The binder covered a patch of strands, loops and short helices on a D-Ala-D-Ala carboxypeptidase family metallohydrolase from Phascolarctobacterium. Every structure and outcome here was computed, and none was measured.

Target sequence: MAKYFVQSEFNCRCGCGHTSKALLIDTLDVIRAELGCPIYITSGARCPAHNAAVGGVPDSYHICGLAADCVPDDGDLNRLANIMRQFAPTANILIYYSSGFVHFDLGCGLNGRTLIMD

Starting binder, a 68-residue minibinder: SVKERIAKNMKEELGEEFKKLVAKAKKIYPYGANAKDDADIVFDIMEVYAKEKGITQAEFFKKYGRKQ

The two are predicted to dock like this:
Amino acid sequence: MAKYFVQSEFNCRCGCGHTSKALLIDTLDVIRAELGCPIYITSGARCPAHNAAVGGVPDSYHICGLAADCVPDDGDLNRLANIMRQFAPTANILIYYSSGFVHFDLGCGLNGRTLIMD
Amino acid sequence: SVKERIAKNMKEELGEEFKKLVAKAKKIYPYGANAKDDADIVFDIMEVYAKEKGITQAEFFKKYGRKQ
Repeated sequence: MAKYFVQSEFNCRCGCGHTSKALLIDTLDVIRAELGCPIYITSGARCPAHNAAVGGVPDSYHICGLAADCVPDDGDLNRLANIMRQFAPTANILIYYSSGFVHFDLGCGLNGRTLIMD
Repeated sequence: SVKERIAKNMKEELGEEFKKLVAKAKKIYPYGANAKDDADIVFDIMEVYAKEKGITQAEFFKKYGRKQ
């Protein structure tokens, strides 16, 4: 049971009710606890229609409920990304410095990468 | 909720500008027409606002994410 997040924070922004898997939410809950400040989930699950509407790739991990776009309250993207890697060794972590958020996913891959997307 | 807090903070700070942002967000994001209240689309509103002001999402939440 997540301490810091409620399920609805991960609902598709279109309002369809599509939401994220417990594995993602529980992992981010531990990350949030270590970070020590709020994490804003600006995009959790995406239904296929919403994913297409926002320009997401067809195989986005947002569709299967295993990805979230995250903004740390203190604005420290690097510290968030480091803590994410600490608690999710195989995650994909994409840092968007210009936009000011970090994409985090627990995709099917075993060798997720940390990438700078700006 | 976090979304309700942010929508309230934006409305209080921006006044009429907030109404214009709501209208823009509904045009850009096709699902916004189904929103029952501005908080439901607040992150769509945030994306429009941050782009127009040239600020990051982190900078946005620093200003509008605070609790009272």

On one side, the target offered Arg13 in a cysteine-rich loop, near His50 on a helix. The binder met these with Asp44, Glu47 and Tyr31. On the other lay the target's strand residues Tyr40, Thr42 and Val71 and the stretch from Ser99 to Phe101, covered largely by the binder's fourth helix. Each design was made from, and compared with, the best so far, called the template.

The sequence containing Y31H and E47N was predicted to bind much more loosely. The binder's Tyr31 had rested against the target's Arg13, Cys14 and His50, and Glu47 had formed a salt bridge with Arg13. The variant had no reliable pose, and the two substitutions could not be judged separately.

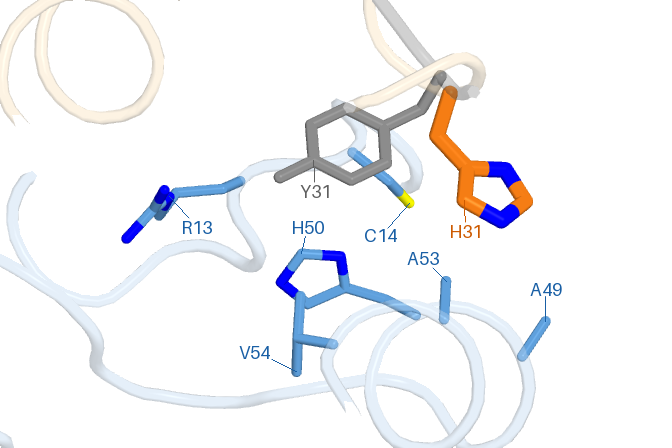
Y31H overlaid on the template's pose near target Arg13, Cys14 and His50, with the old side chain gray, the new one orange and target residues blue. Only one of the repeated predictions is pictured each time, with dashes for its possible hydrogen bonds; the description keeps to bonds found in a majority of the models.

The predicted outcome of F43Y was a gain in binding, and it entered the template. Both rings, on the binder's third helix, lay against the target's Thr42. Tyrosine's hydroxyl may suit these partly polar surroundings, but no new contact explained the gain.

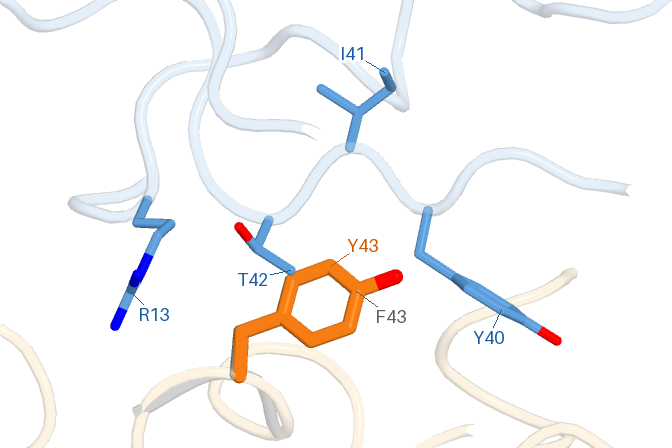
F43Y beside target Arg13, Tyr40, Ile41 and Thr42.

Combining K3R with G32D reduced predicted binding. Neither binder position had held a steady contact before. Arg3, on the first helix, now grazed the target's Ser8, and Asp32, in a loop, grazed its Arg13. Such faint contacts did not account for the loss.

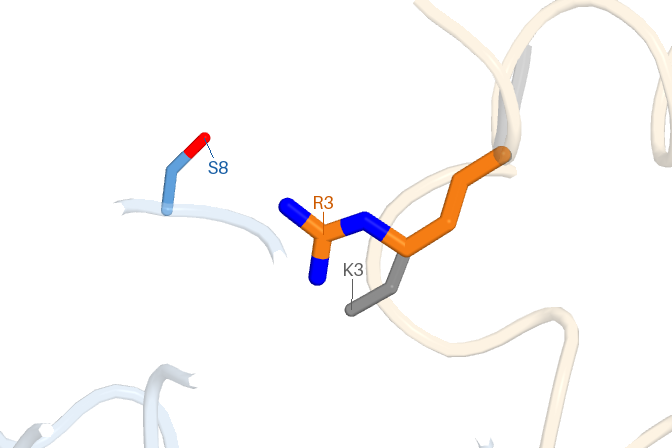
K3R beside target Ser8.

A58V was likely an improvement in modelled binding and was kept. Alanine, on the fourth helix, had made a backbone hydrogen bond to the target's Gly100, whereas valine packed against Gly75 and Gly100. Glycines leave room that a branched nonpolar side chain can plausibly fill. Elsewhere, the binder's Tyr29, Gly32 and Tyr43 gained contacts with Val54, Cys14 and Arg13 respectively, while Tyr31 left His50.

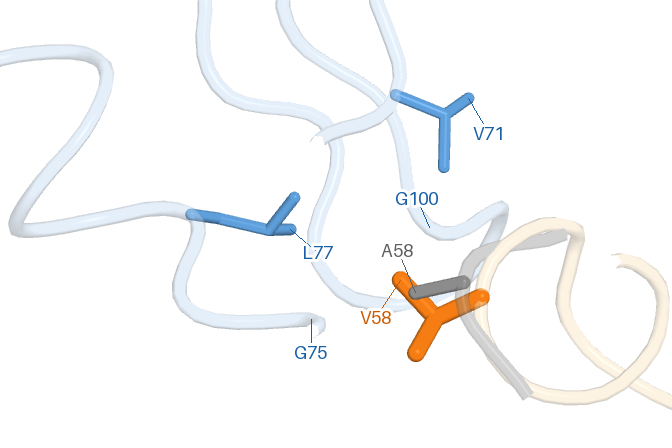
A58V among target Val71, Gly75, Leu77 and Gly100.

The sequence containing K3R and D40N was predicted to bind more tightly and became the template. Lys3 had brushed the target's Ser8 and Glu9, and the longer arginine reached lightly from Ser8 to Asn11, Cys12 and Arg13. On the third helix, Asn40 kept aspartate's slight contact with Arg13 and added one with Gly15. The binder's Tyr31 regained His50, though Pro30 lost Ala53 and Gly32 lost its bond to Cys14. Neither substitution could be credited alone.

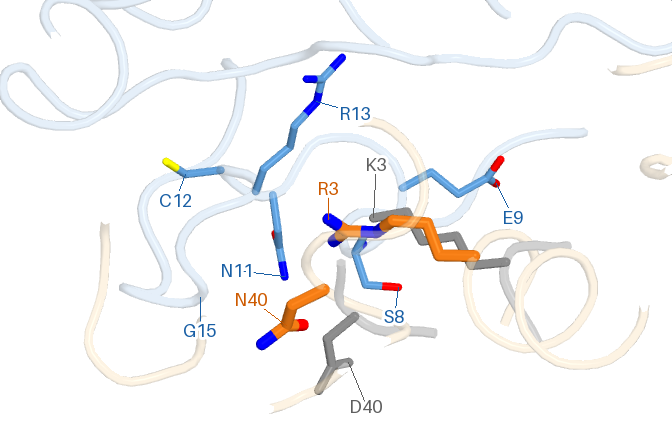
K3R and D40N near target Ser8, Asn11, Arg13 and Gly15.

The computed outcome of T56S, Q57N and G65A was a large loss of binding. Ser56 gave up threonine's contact with the target's Ser99. Asn57 still bonded to that residue's backbone but lay against Val71 instead of Phe101. Ala65 pressed on the target's Tyr40 where glycine had made a backbone hydrogen bond. The binder's Met46 and Val58 also lost contacts, and its Glu47 salt bridge broke, suggesting a broad shift in fit.

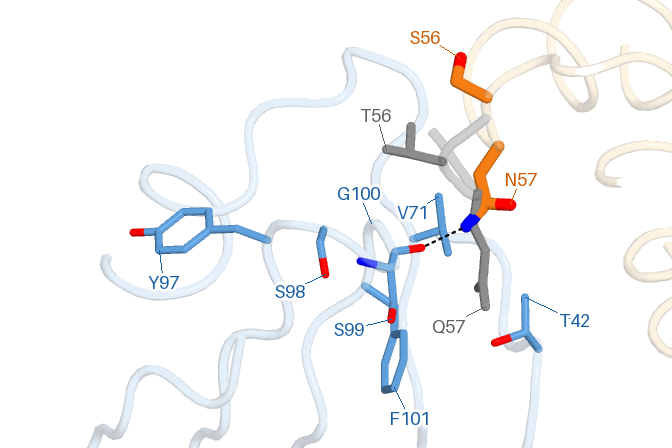
Q57N and T56S near target Val71, Ser99 and Phe101.

The D44P and E47Y variant sharply reduced predicted binding. Both of the binder's salt bridges to the target's Arg13 vanished: Pro44 made no lasting contact, and Tyr47 bonded to the backbone of Thr42 instead. The binder's Arg3 also ended up near the like-charged Arg13. Lost charge pairing was a plausible cause, as was proline's tendency to disrupt a helix.

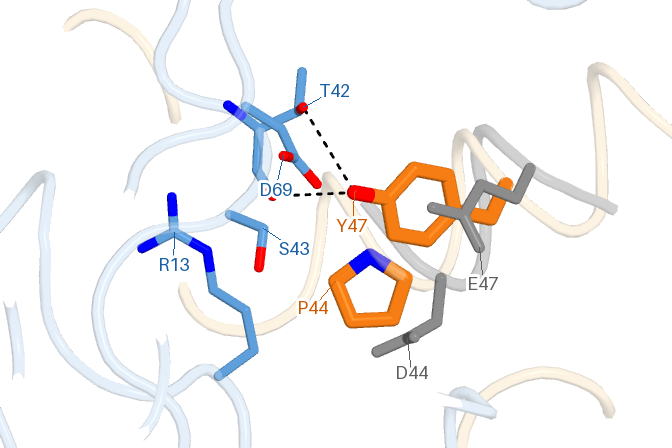
E47Y and D44P near target Arg13 and Thr42.

Q57N alone was likely a wash for computed binding. The shorter amide lost the target's Phe101 but preserved the backbone hydrogen bond to Ser99, which may have mattered more than side-chain reach.

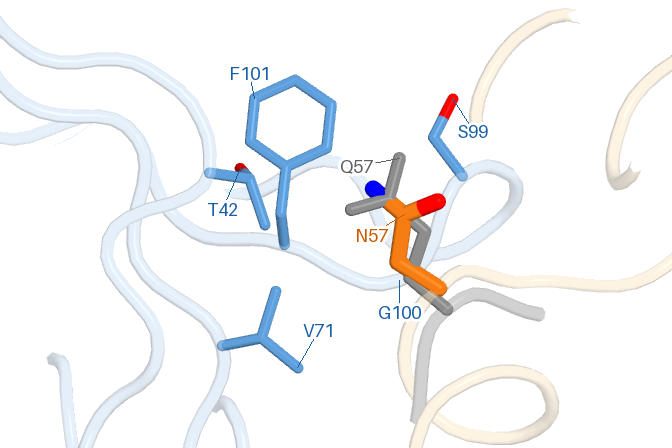
Q57N near target Thr42, Ser99 and Phe101.

The sequence containing E13L and N34K was predicted to bind about as tightly as the template. Binder position 13, on the first helix, stayed clear of the target. In the loop, Lys34 dropped asparagine's contact with the target's Gly15, apparently at little cost.

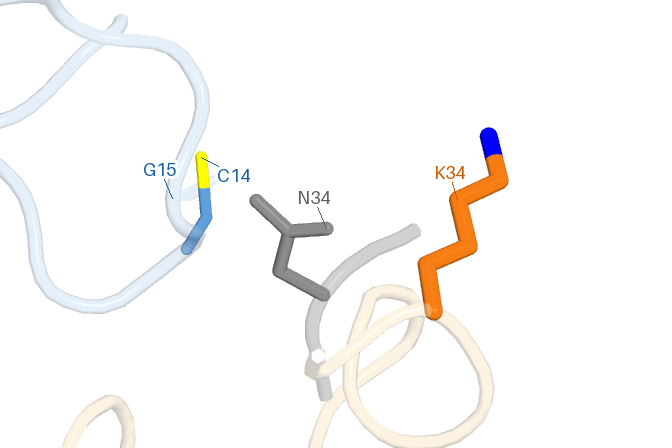
N34K beside target Cys14 and Gly15.

The predicted outcome of Y43N was a severe loss of binding. The binder's tyrosine had spanned the target's Arg13, Ile41 and Thr42, and with asparagine no dependable pose emerged. Since phenylalanine had also supported an interface, the aromatic ring was probably what a small amide could not replace.

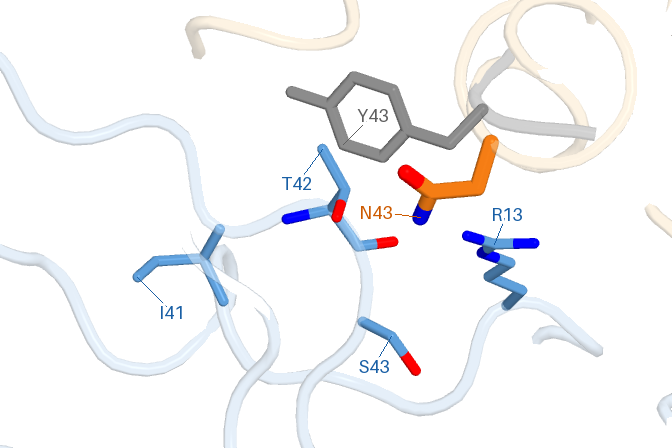
Y43N overlaid on the template's pose near target Arg13, Ile41 and Thr42.

Pairing E47D with T56S did essentially nothing to predicted binding. The binder's Asp47, though shorter than glutamate, kept the salt bridge to the target's Arg13. Ser56 exchanged threonine's packing on Ser99 for light contact along Ser98 to Gly100. Both substitutions preserved the chemistry of their positions.

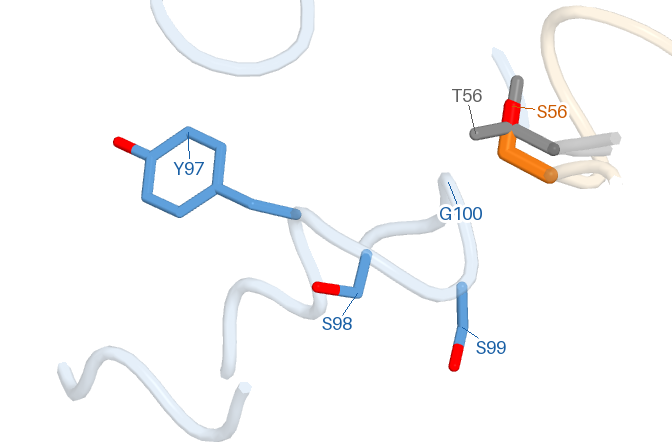
T56S beside target Tyr97 through Gly100.

G32A with Y43N was likely a major setback for modelled binding, and again no pose could be trusted. The binder's Gly32 had had no steady partner in this template. Removing the ring at position 43 had already been enough for such a loss, so little could be learned about alanine.

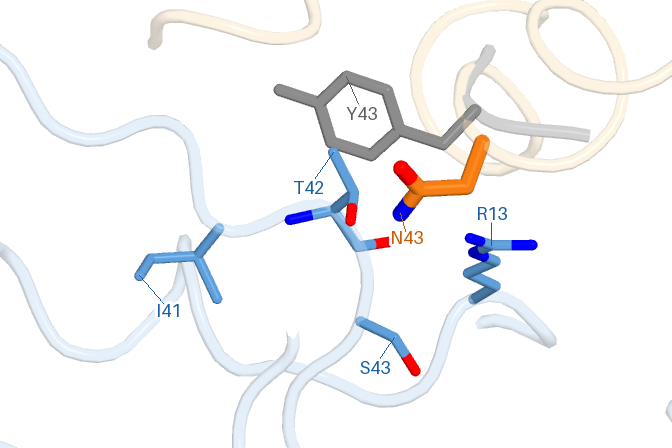
Y43N overlaid on the template's pose beside target Arg13 and Ile41 through Ser43.

The sequence containing Y31A was predicted to bind with nearly unchanged tightness. The binder's tyrosine had lain against the target's Arg13, Cys14, His50 and Ala53 and hydrogen-bonded to His50, while alanine only skimmed Cys14 and His50. For all its contacts, this ring seemed dispensable, so losing it probably did not by itself explain the result of Y31H with E47N.

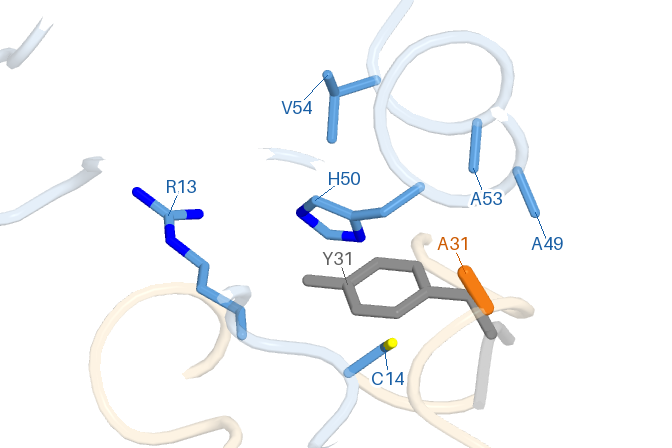
Y31A near target Arg13, Cys14, His50 and Ala53.

The computed outcome of R5Q, D44E and E47D was a steep loss of binding. Gln5 lost arginine's faint contact with the target's Tyr40, and the backbone bond to Tyr40 passed from the binder's Gly65 to Arg66. Glu44 still paired with the target's Arg13, but Asp47 now hardly reached it. Lengthening one acid while shortening the other may have spoiled their shared hold, though R5Q could also have contributed.

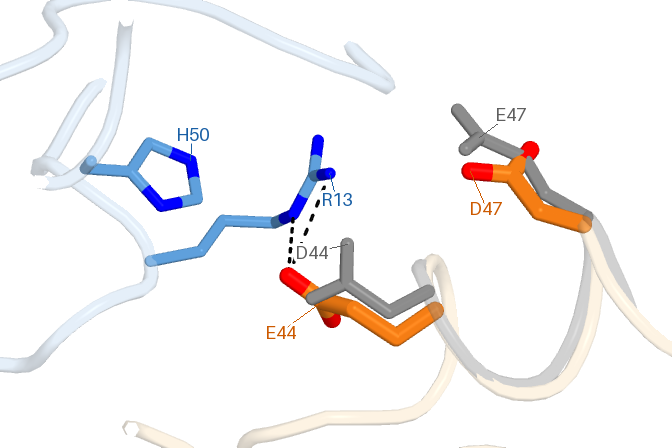
D44E and E47D near target Arg13 and His50.

T56S alone did essentially nothing to predicted binding. Serine again traded the binder's packing on the target's Ser99 for a light touch along that loop. With Q57N also neutral alone, the earlier loss from T56S, Q57N and G65A pointed to G65A or to the combination.

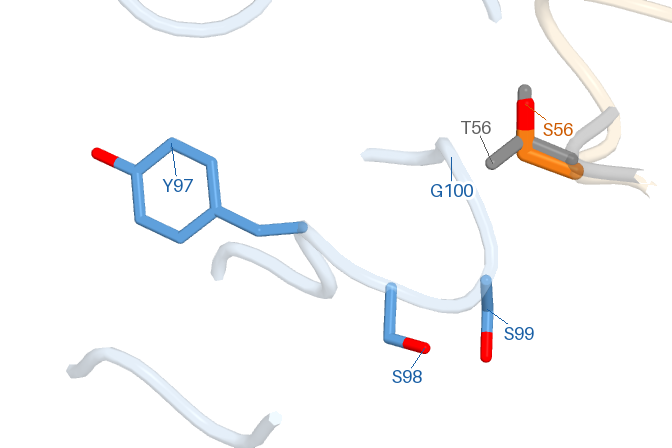
T56S near target Tyr97, Ser98, Ser99 and Gly100.

G32D with E47D and T56S was likely an improvement in modelled binding, and all three entered the template. Asp47 kept its salt bridge and Ser56 its light contacts. Where glycine had had no steady partner, the binder's Asp32 made a backbone hydrogen bond to the target's Cys14 and packed on Gly15. The binder's Pro30 settled against Ala49 and His50, and Asp44 reached His50, as Tyr31 drew back.

Because the other two substitutions had been neutral together on the same template, G32D appeared to make the difference, perhaps by reseating the loop. It had accompanied a loss with K3R on an earlier template, so its benefit seemed to depend on context.

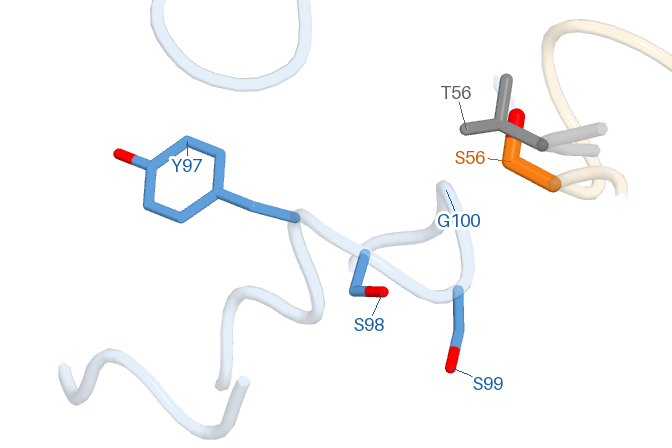
T56S alongside the target's Tyr97 to Gly100 segment.

The sequence containing Y31F and D47E was predicted to bind far more loosely. Glu47 retained the salt bridge to the target's Arg13. Phe31 packed on Cys14 and Ala49, where tyrosine had only brushed Cys14. Meanwhile the binder's Pro30 lost Ala49 and His50, and Asp32 lost its backbone bond. The ring may have displaced the loop, although neither substitution was tried alone.

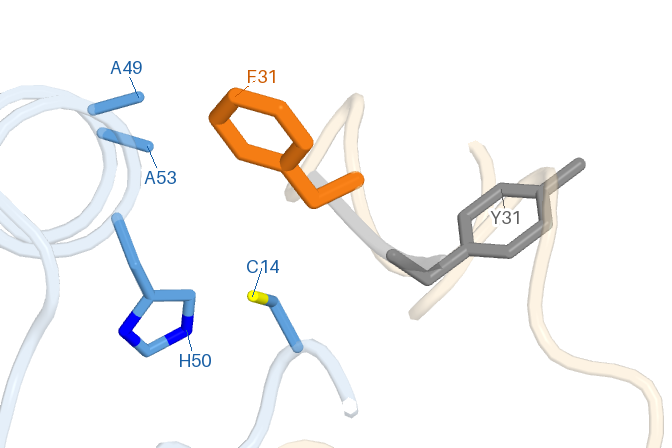
Y31F near target Cys14, Ala49, His50 and Ala53.

The predicted outcome of P30M was a large loss of binding. The binder's proline had fitted against the target's Ala49, His50 and Ala53, whereas methionine found no steady contact. Asp32 lost Cys14 and Gly15, and Asn40 lost Gly15. New contacts from the binder's Tyr31, Lys36 and Ser56 did not compensate. Proline's rigid ring probably both covered the target helix and shaped the binder's loop.

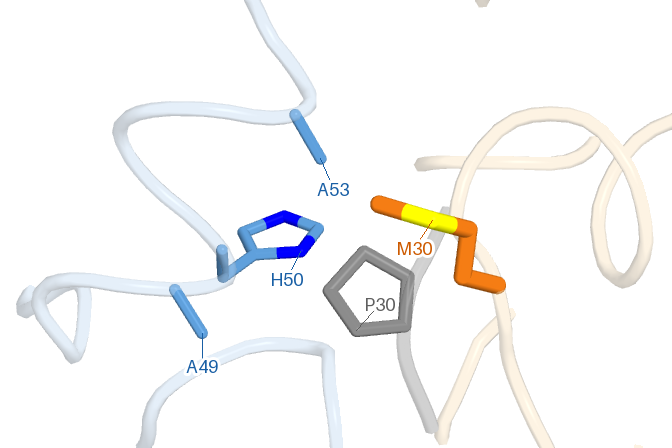
P30M beside target Ala49, His50 and Ala53.

The best design overall carried K3R, G32D, D40N, F43Y, E47D, T56S and A58V. It was predicted to bind far better than the starting design, with a confidently modelled interface.

Final sequence: SVRERIAKNMKEELGEEFKKLVAKAKKIYPYDANAKDDANIVYDIMDVYAKEKGISQVEFFKKYGRKQ

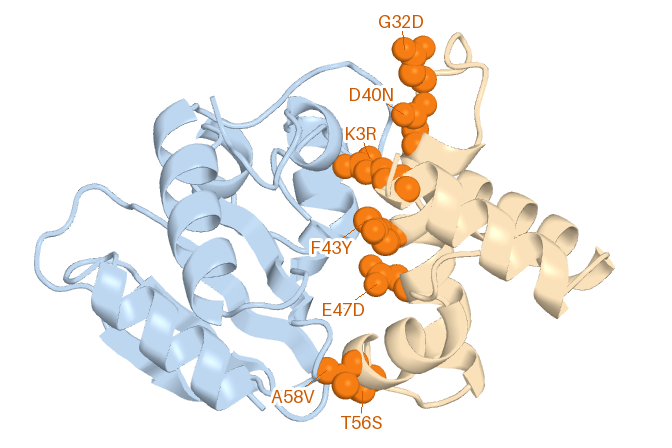
The final complex, with the target pale blue, the binder pale orange and side chains that differ from the start as orange spheres.

The predictions favored an aromatic ring at binder position 43, preferably tyrosine, over the target's Arg13 and Thr42. They also favored two acids facing Arg13, with aspartate at 44 and aspartate or, in earlier templates, glutamate at 47. Valine at 58 suited the target's Gly75 and Gly100. In the binder's loop, Pro30 against the target helix and Asp32 against Cys14 and Gly15 worked together. Arg3 and Asn40 helped as a pair, while Met46 and Phe61 supplied nonpolar cover for the target's strands but were never varied.

Binder positions 56 and 57 each tolerated a smaller polar side chain, and position 31 tolerated alanine before the loop shifted. The clearest things to avoid were a small amide at 43 and methionine in place of Pro30. On the weaker evidence of combined substitutions, the predictions also disfavored removing either acid, lengthening Asp44, placing phenylalanine at 31 and adding a side chain at Gly65.